# Designing a minibinder against ribosomal protein L6

The target is 50S ribosomal protein L6, a component of the large ribosomal subunit, here from an unclassified bacterium. Its binding site is mostly helical, with a neighboring strand and loops, and mixes hydrophobic side chains with charged ones.

Target sequence, possibly a single domain: MSKIGKKPIIIPEKVEIVRRNSEILIKGPLGELNFSYPEDIFKIEITNKEIKIFPKNLEELDRKTKALWGTLRALLQNKITGVTTGFSKTLILQGLGYNAEVKGREIIFKLGYSHPVSLPIPEGIEVEIKQEKGRVLIIVKGIDKEKVGNFAAKIKELKPADRYHLKGFMYEGEFIPTKPVKKLGK

The starting binder has 64 residues and three helices: MDADLVISEIFNAIRDYFKEFGTQQEVEDASALEREIKEEVKGLGITTEGELQVYVRMKFLNSN

The predicted pose of the binder on its target:
Amino acid sequence: MSKIGKKPIIIPEKVEIVRRNSEILIKGPLGELNFSYPEDIFKIEITNKEIKIFPKNLEELDRKTKALWGTLRALLQNKITGVTTGFSKTLILQGLGYNAEVKGREIIFKLGYSHPVSLPIPEGIEVEIKQEKGRVLIIVKGIDKEKVGNFAAKIKELKPADRYHLKGFMYEGEFIPTKPVKKLGK
Amino acid sequence: MDADLVISEIFNAIRDYFKEFGTQQEVEDASALEREIKEEVKGLGITTEGELQVYVRMKFLNSN
């Protein structure tokens, strides 16, 4: 991964990078994000077209410094992606009578409980509901990858899919074993 | 500022790195350190995301 830390990050034309001391402000069409790093350990060079990250002391490049070098590149790339195209996570809601709708800054779910469940939509997150045959898609969107993932996980925990009945939430592309238990204990 | 999210972002990246290029023990050690840092920062009065990011990264670099 240290070789991946060496790879320059391409700055898209729509992105402006502003340095303020050890803080980098990343501005794009969808918003702006901050990025801070240990300036004593790493140097970040910014041109019009790319960003490069270097450790300041290559002779003391231990295992944890190499790991952090690679993770800094990955996180900075995520911030650029977030402000340009954004991140999304899609949940699939299955079950007869199950539904979801957005009402203002809340999602209201019908999940087979005695009353609907509501969940506030955090700032910086947008939710799109799509009705499909036999299922409901909940598309969680935002510029902050961690916020998107965290809120999607919060939704999923309301009713995780049951492998015997396939009712509840699952992530798009998630595999849930559906084989019934044919011979329960002999 | 949601400090847990900032810390989690950093440690998710660290775990992803060690899953690919490290050991399962390093993944587990990262998770243990993350839990320690989440508790520790409750008493530290760190007020900005940038300050927290630097603090967390330095704790990782200096950990055993």

Nothing here rests on a binding measurement: every structure and outcome is predicted. Each trial makes substitutions in the binder and is compared with the parent sequence, the best design up to that point.

## The contact faces of helices 1 and 3

What happens when L5I in helix 1 is combined with F60L in helix 3? The pair is predicted to diminish binding sharply. In the parent sequence, L5 rests on target N150, while the F60 ring lies against target K64, A67 and L68. The variant has no reliable placement on the target, so its contacts cannot show which substitution is responsible.

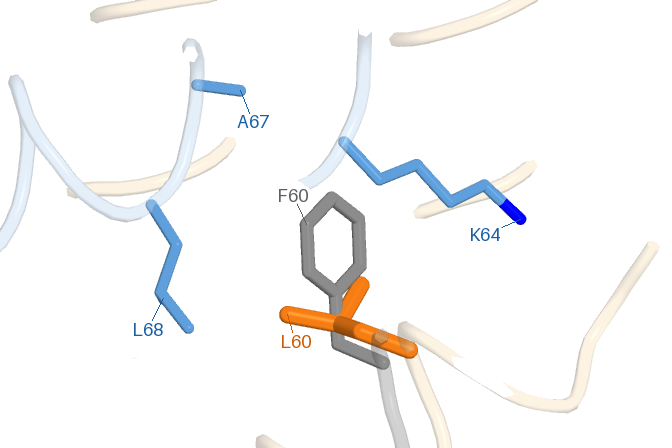
F60L overlaid on the earlier design's pose near target K64, A67 and L68, with the old side chain gray, the new one orange and target residues blue. These views use one predicted model apiece and draw its polar contacts as dashes; a bond that most other predictions lack is treated as absent in the text.

How does the binder respond to F21Y in helix 1 with S63M in its C-terminal loop? Predicted affinity is lower. F21 touches target M1 and I4, whereas tyrosine keeps only I4. Methionine preserves the backbone hydrogen bond to target K64 but lacks the hydroxyl with which serine makes a second one. Either loss could contribute.

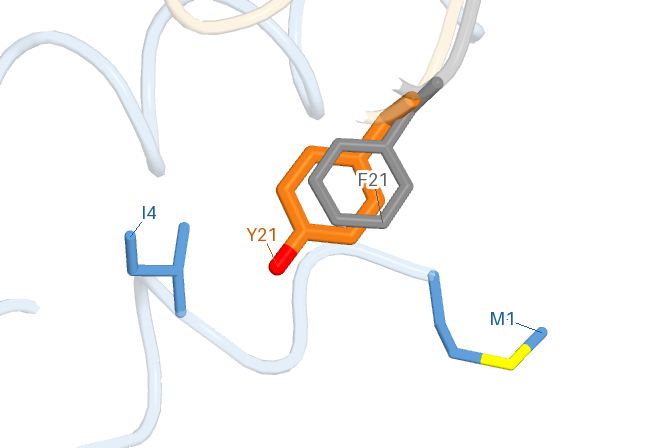
F21Y beside target M1 and I4.

What if F60L is paired with S8A in helix 1? Predicted affinity is much lower, and the binder cannot be positioned with confidence. S8 only grazes target E146, so suspicion falls on F60L, shared with the first trial. Leucine may be too small to cover target K64, A67 and L68 as the ring does, though it is not tested alone.

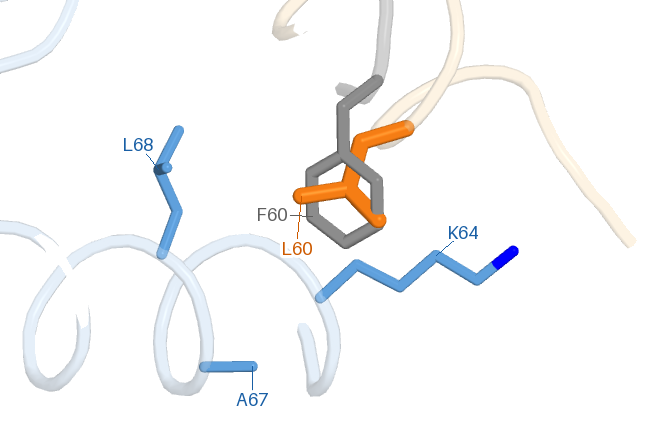
F60L with target K64, A67 and L68.

## The charged patch opposite helix 1

What do E9R and A13L do together in helix 1? They are predicted to be strongly deleterious. E9 forms a salt bridge with target K79 and touches target L75 and E146, but sits near the like charge of target D144. Arginine pairs with D144 and keeps E146, giving up K79 and L75. L13 meets target T71 and L75, as alanine does.

Elsewhere, hydrogen bonds from binder N12 to target E146 and from binder Q53 to the target S36 backbone disappear. The bulkier side chains may shift the binder.

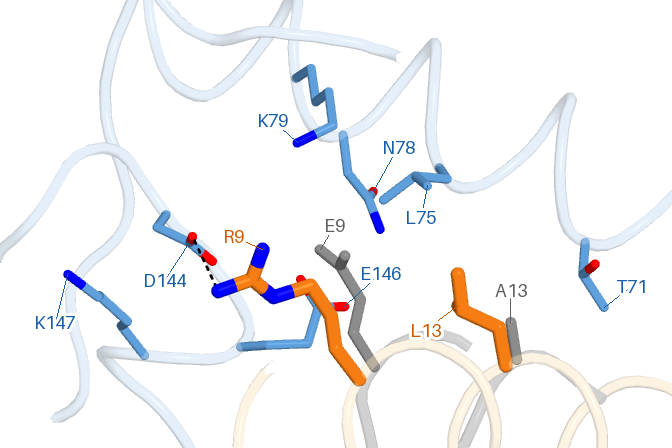
E9R and A13L among target T71, L75, K79, D144 and E146.

And E9N on its own? This substitution is predicted to boost binding. Asparagine retains only the contact with target E146, losing the K79 salt bridge but also the repulsion from D144. Binder I14 now reaches target L68 and binder M58 reaches target I41, while the N12 hydrogen bond and some packing by binder A13 and E26 are lost. Relief of repulsion or the altered packing may explain the gain. E9N joins the parent sequence.

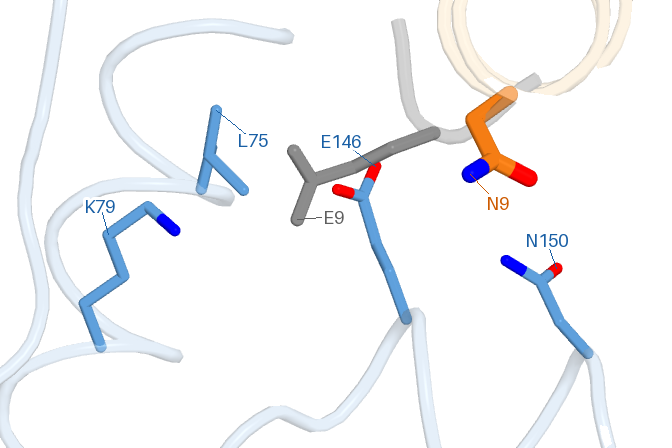
E9N near target L75, K79, E146 and N150.

## The aromatic side chains

What follows from F21E in helix 1 together with F60G in helix 3? Predicted affinity falls steeply, and no dependable binding arrangement emerges. F21 lies on target I4, a poor partner for a charged glutamate. Glycine removes the whole side chain from target K64, A67 and L68 and may also loosen the helix. The two effects cannot be separated.

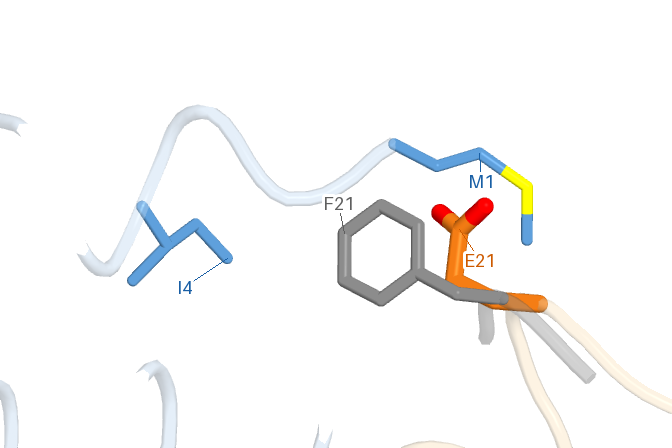
F21E overlaid on the earlier design's pose beside target M1 and I4.

How do N9Y and Y17F, both in helix 1, fare? They are predicted to diminish binding greatly. Y9 touches target E146, just as asparagine does. Without its hydroxyl, residue 17 keeps target A67 and adds target M1 and K66. These contacts do not explain the drop, and they show that touching more of the target need not help.

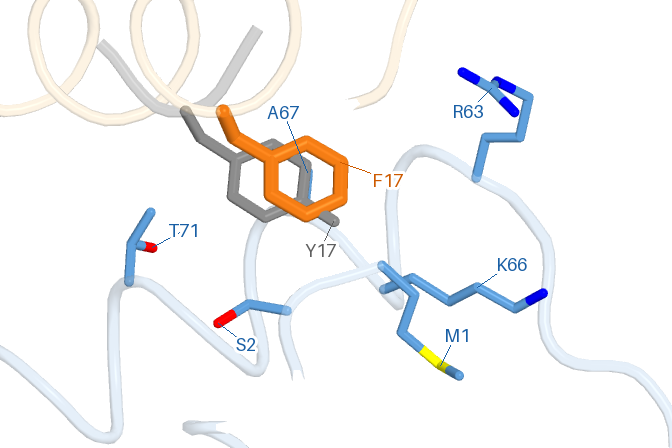
Y17F near target M1, K66 and A67.

What is the effect of F60W alone in helix 3? It is predicted to be highly deleterious. Tryptophan stays against target K64 and hydrogen bonds to its backbone, but leaves target A67 and L68. Binder I14, V54 and R57 also lose contact with target L68, Y37 and L72, respectively, although helix 1 gains contacts elsewhere. The larger ring probably fits this surface poorly and disturbs the surrounding hydrophobic packing.

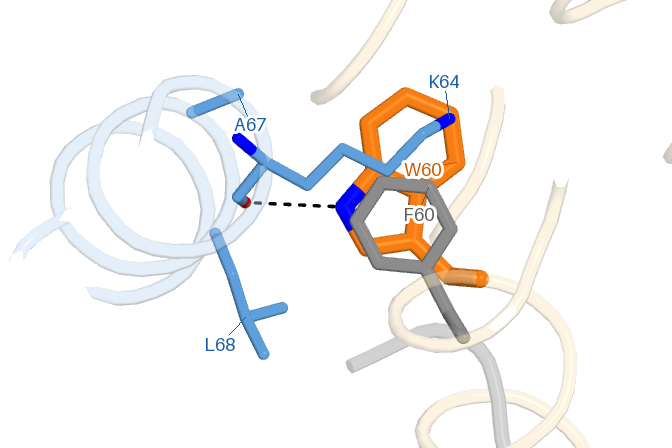
F60W with target K64, A67 and L68.

What about F21Y in helix 1 with V56T in helix 3? The combination is predicted to be neutral. Residue 21 leaves target I4 and merely brushes target R63, while residue 56 makes no lasting target contact as valine or threonine. The contact with I4 appears dispensable here, and the parent sequence stays as it is.

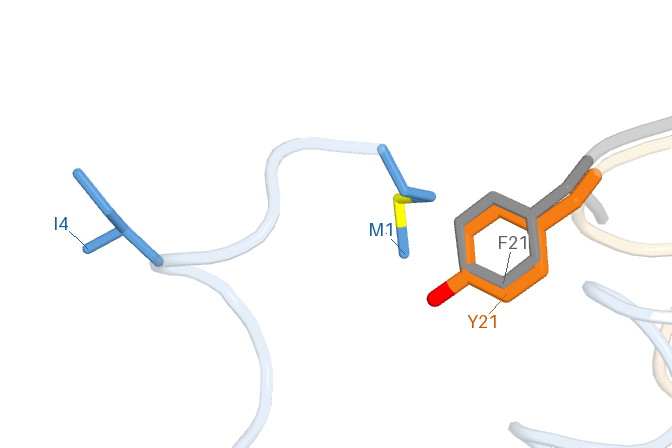
F21Y shown with target M1 and I4.

## Helix 2 and the flanking contacts

How does E26A in helix 2 combine with Q53N in helix 3? Predicted affinity is far lower, with no trustworthy model of the complex. Alanine cannot replace the salt bridge from E26 to target R63, while Q53 only skims target S36 in this parent sequence. The lost charge pair is the likelier cause, but this trial does not isolate it.

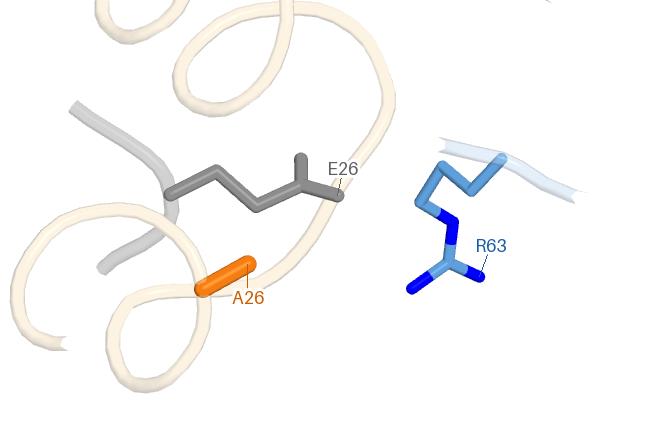
E26A opposite target R63.

What does F21Y do without a second substitution? Predicted affinity is essentially unchanged, and the substitution is not kept. Tyrosine rests on target I4 as phenylalanine does, so there seems to be room for the hydroxyl. This points toward S63M as the cost in the second trial, although the parent sequence differed then.

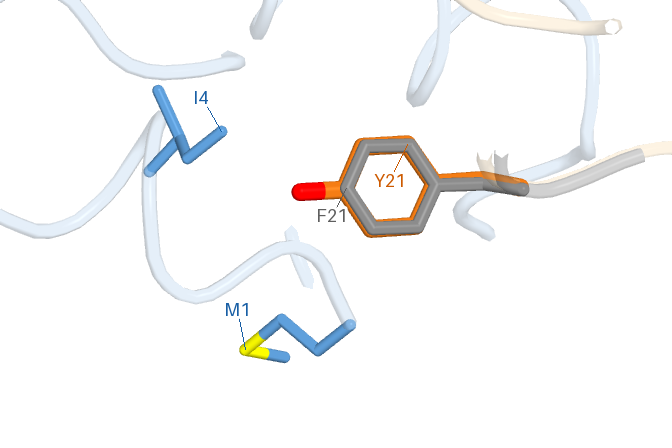
F21Y next to target M1 and I4.

What comes of V54E and R57N in helix 3? Together they are predicted to diminish binding severely, and the binder's position becomes uncertain. V54 sits against target Y37, and the long R57 side chain runs across target P38, L68 and L72. A negative charge and a short polar amide both seem ill suited to this hydrophobic patch, and either could be responsible.

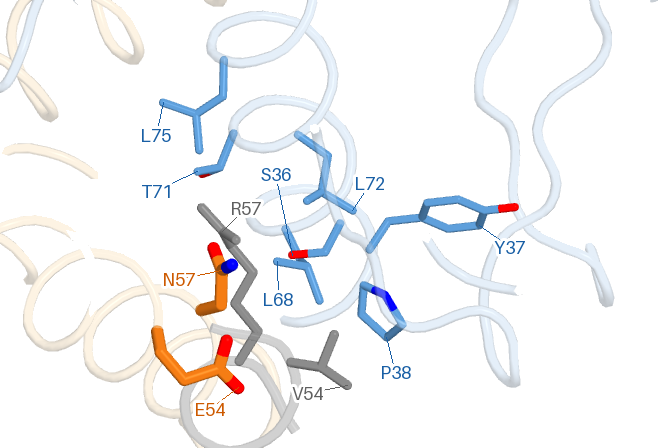
V54E and R57N near target Y37, P38, L68 and L72.

How does N9Y in helix 1 behave alongside E26D in helix 2? The pair is predicted to be deleterious. Tyrosine contacts target N150 in place of E146, and binder I14 loses target L68. The shorter aspartate still forms the salt bridge with target R63. Both trials containing N9Y lower predicted affinity, which casts doubt on tyrosine there, though each includes another substitution.

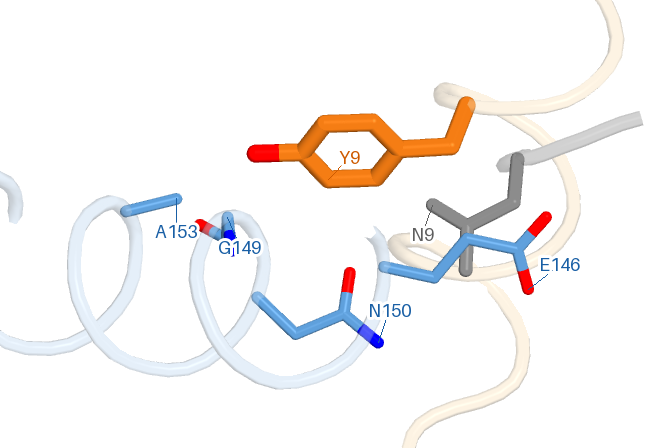
N9Y near target E146 and N150.

What does E26Q alone do in helix 2? Predicted affinity is much lower, and the variant finds no convincing position on the target. Glutamine is about the size of glutamate but has no charge to pair with target R63. Since aspartate keeps both the salt bridge and a defined complex, while the alanine and glutamine variants do not, the negative charge appears to anchor this edge.

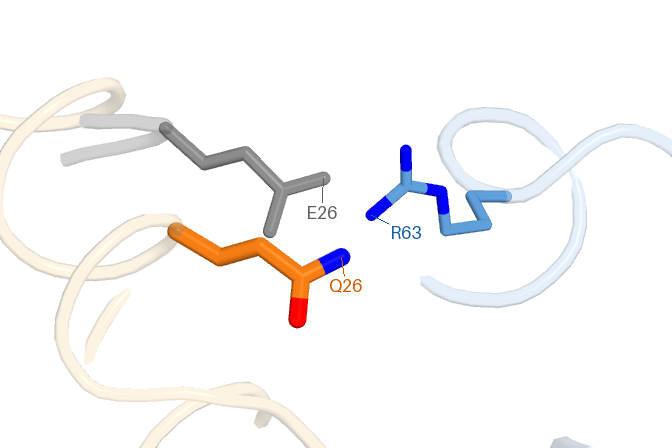
E26Q facing target R63.

What is the result of S63Y in the C-terminal loop? It is predicted to diminish binding. As with methionine, the backbone hydrogen bond to target K64 survives and the side-chain bond is lost. Binder I14 also leaves target L68. Serine's small size probably puts its hydroxyl where K64 can use it, which neither larger residue achieves.

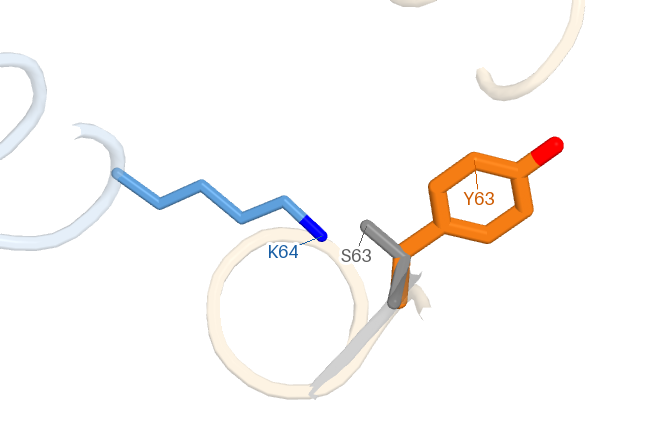
S63Y beside target K64.

## Helix 3 and the start of helix 1

What happens with N9E in helix 1 and R57M in helix 3? The pair is predicted to be beneficial. The restored E9 regains target L75 and the K79 salt bridge. Binder N12 again hydrogen bonds to target E146, binder A13 returns to L75, and binder I14 moves from target L68 to T71.

Methionine covers target P38, L68 and L72 just as arginine does, but without bringing a positive charge into a hydrophobic patch, a plausible source of the gain. Both substitutions enter the parent sequence.

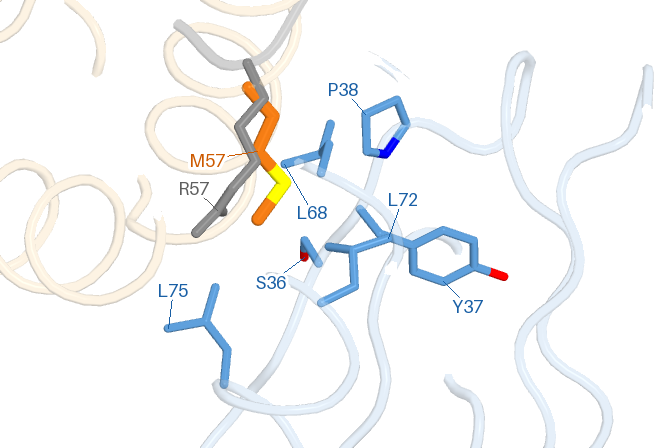
R57M among target P38, L68 and L72.

How do Q53G and L61E affect helix 3? Predicted affinity stays about the same, and neither is kept. Glycine gives up the hydrogen bond to the target S36 backbone. E61 retains leucine's contacts with target I41 and L68 and trades packing against target K64 and T65 for a hydrogen bond to T65, while approaching the like charge of target D62. Gains and losses may cancel.

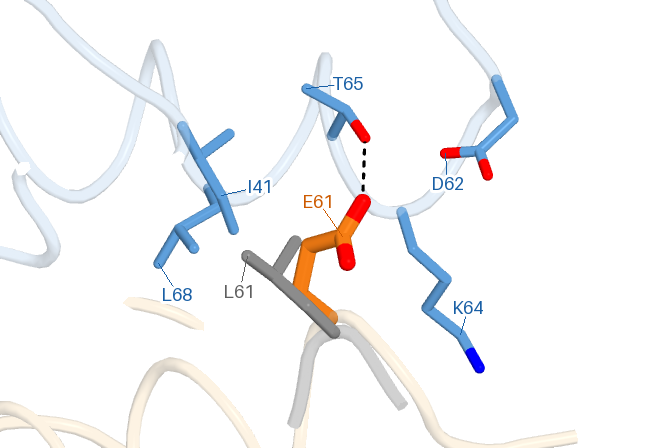
L61E near target I41, D62, K64, T65 and L68.

What does L5I do by itself in helix 1? It is predicted to be neutral and is not carried forward. Isoleucine meets target E146, K147 and N150, as leucine does, so either shape seems to fit. Binder S8 now touches E146, and binder E9 lies near target D144 again. This tolerance further implicates F60L in the first trial, albeit in a different parent sequence.

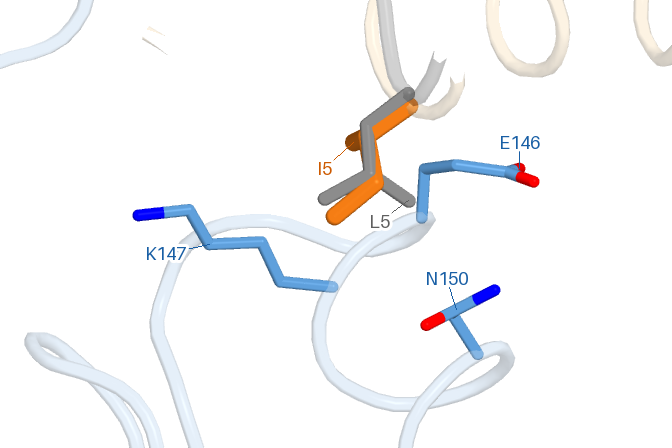
L5I against target E146, K147 and N150.

## What this target wants from a binder

The best design overall comes from the N9E and R57M trial: MDADLVISEIFNAIRDYFKEFGTQQEVEDASALEREIKEEVKGLGITTEGELQVYVMMKFLNSN

Its interface is modelled with confidence, and its predicted affinity is much higher than that of the starting binder. Because position 9 has returned to glutamate, R57M is the only net substitution and accounts for that overall difference.

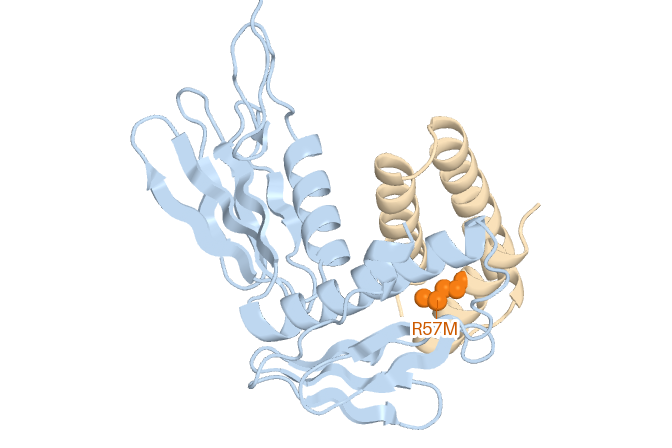
The final complex, with the target pale blue, the binder pale orange and the changed side chain, M57, as orange spheres.

The predictions favor a hydrophobic center on binder helix 3. Position 57 suits a long, uncharged side chain such as methionine over target P38, L68 and L72, with V54 alongside on target Y37. Position 60 favors phenylalanine against target K64, A67 and L68: tryptophan is predicted to be highly deleterious, as is every combination containing leucine or glycine there.

At the edges, the predictions favor a negative charge at binder position 26 for target R63 and serine at position 63 for target K64. Binder position 9 accommodates glutamate or asparagine, although the two are not compared alongside M57. Position 5 accepts isoleucine and position 21 accepts tyrosine, while V56T and the pair Q53G and L61E also appear tolerated.

The predictions argue against neutralizing binder E26, resizing the F60 ring or enlarging S63. With less certainty, since these substitutions come only in pairs, they also discourage bulky residues at binder positions 9 and 13, and glutamate at 54 or asparagine at 57 in the hydrophobic center.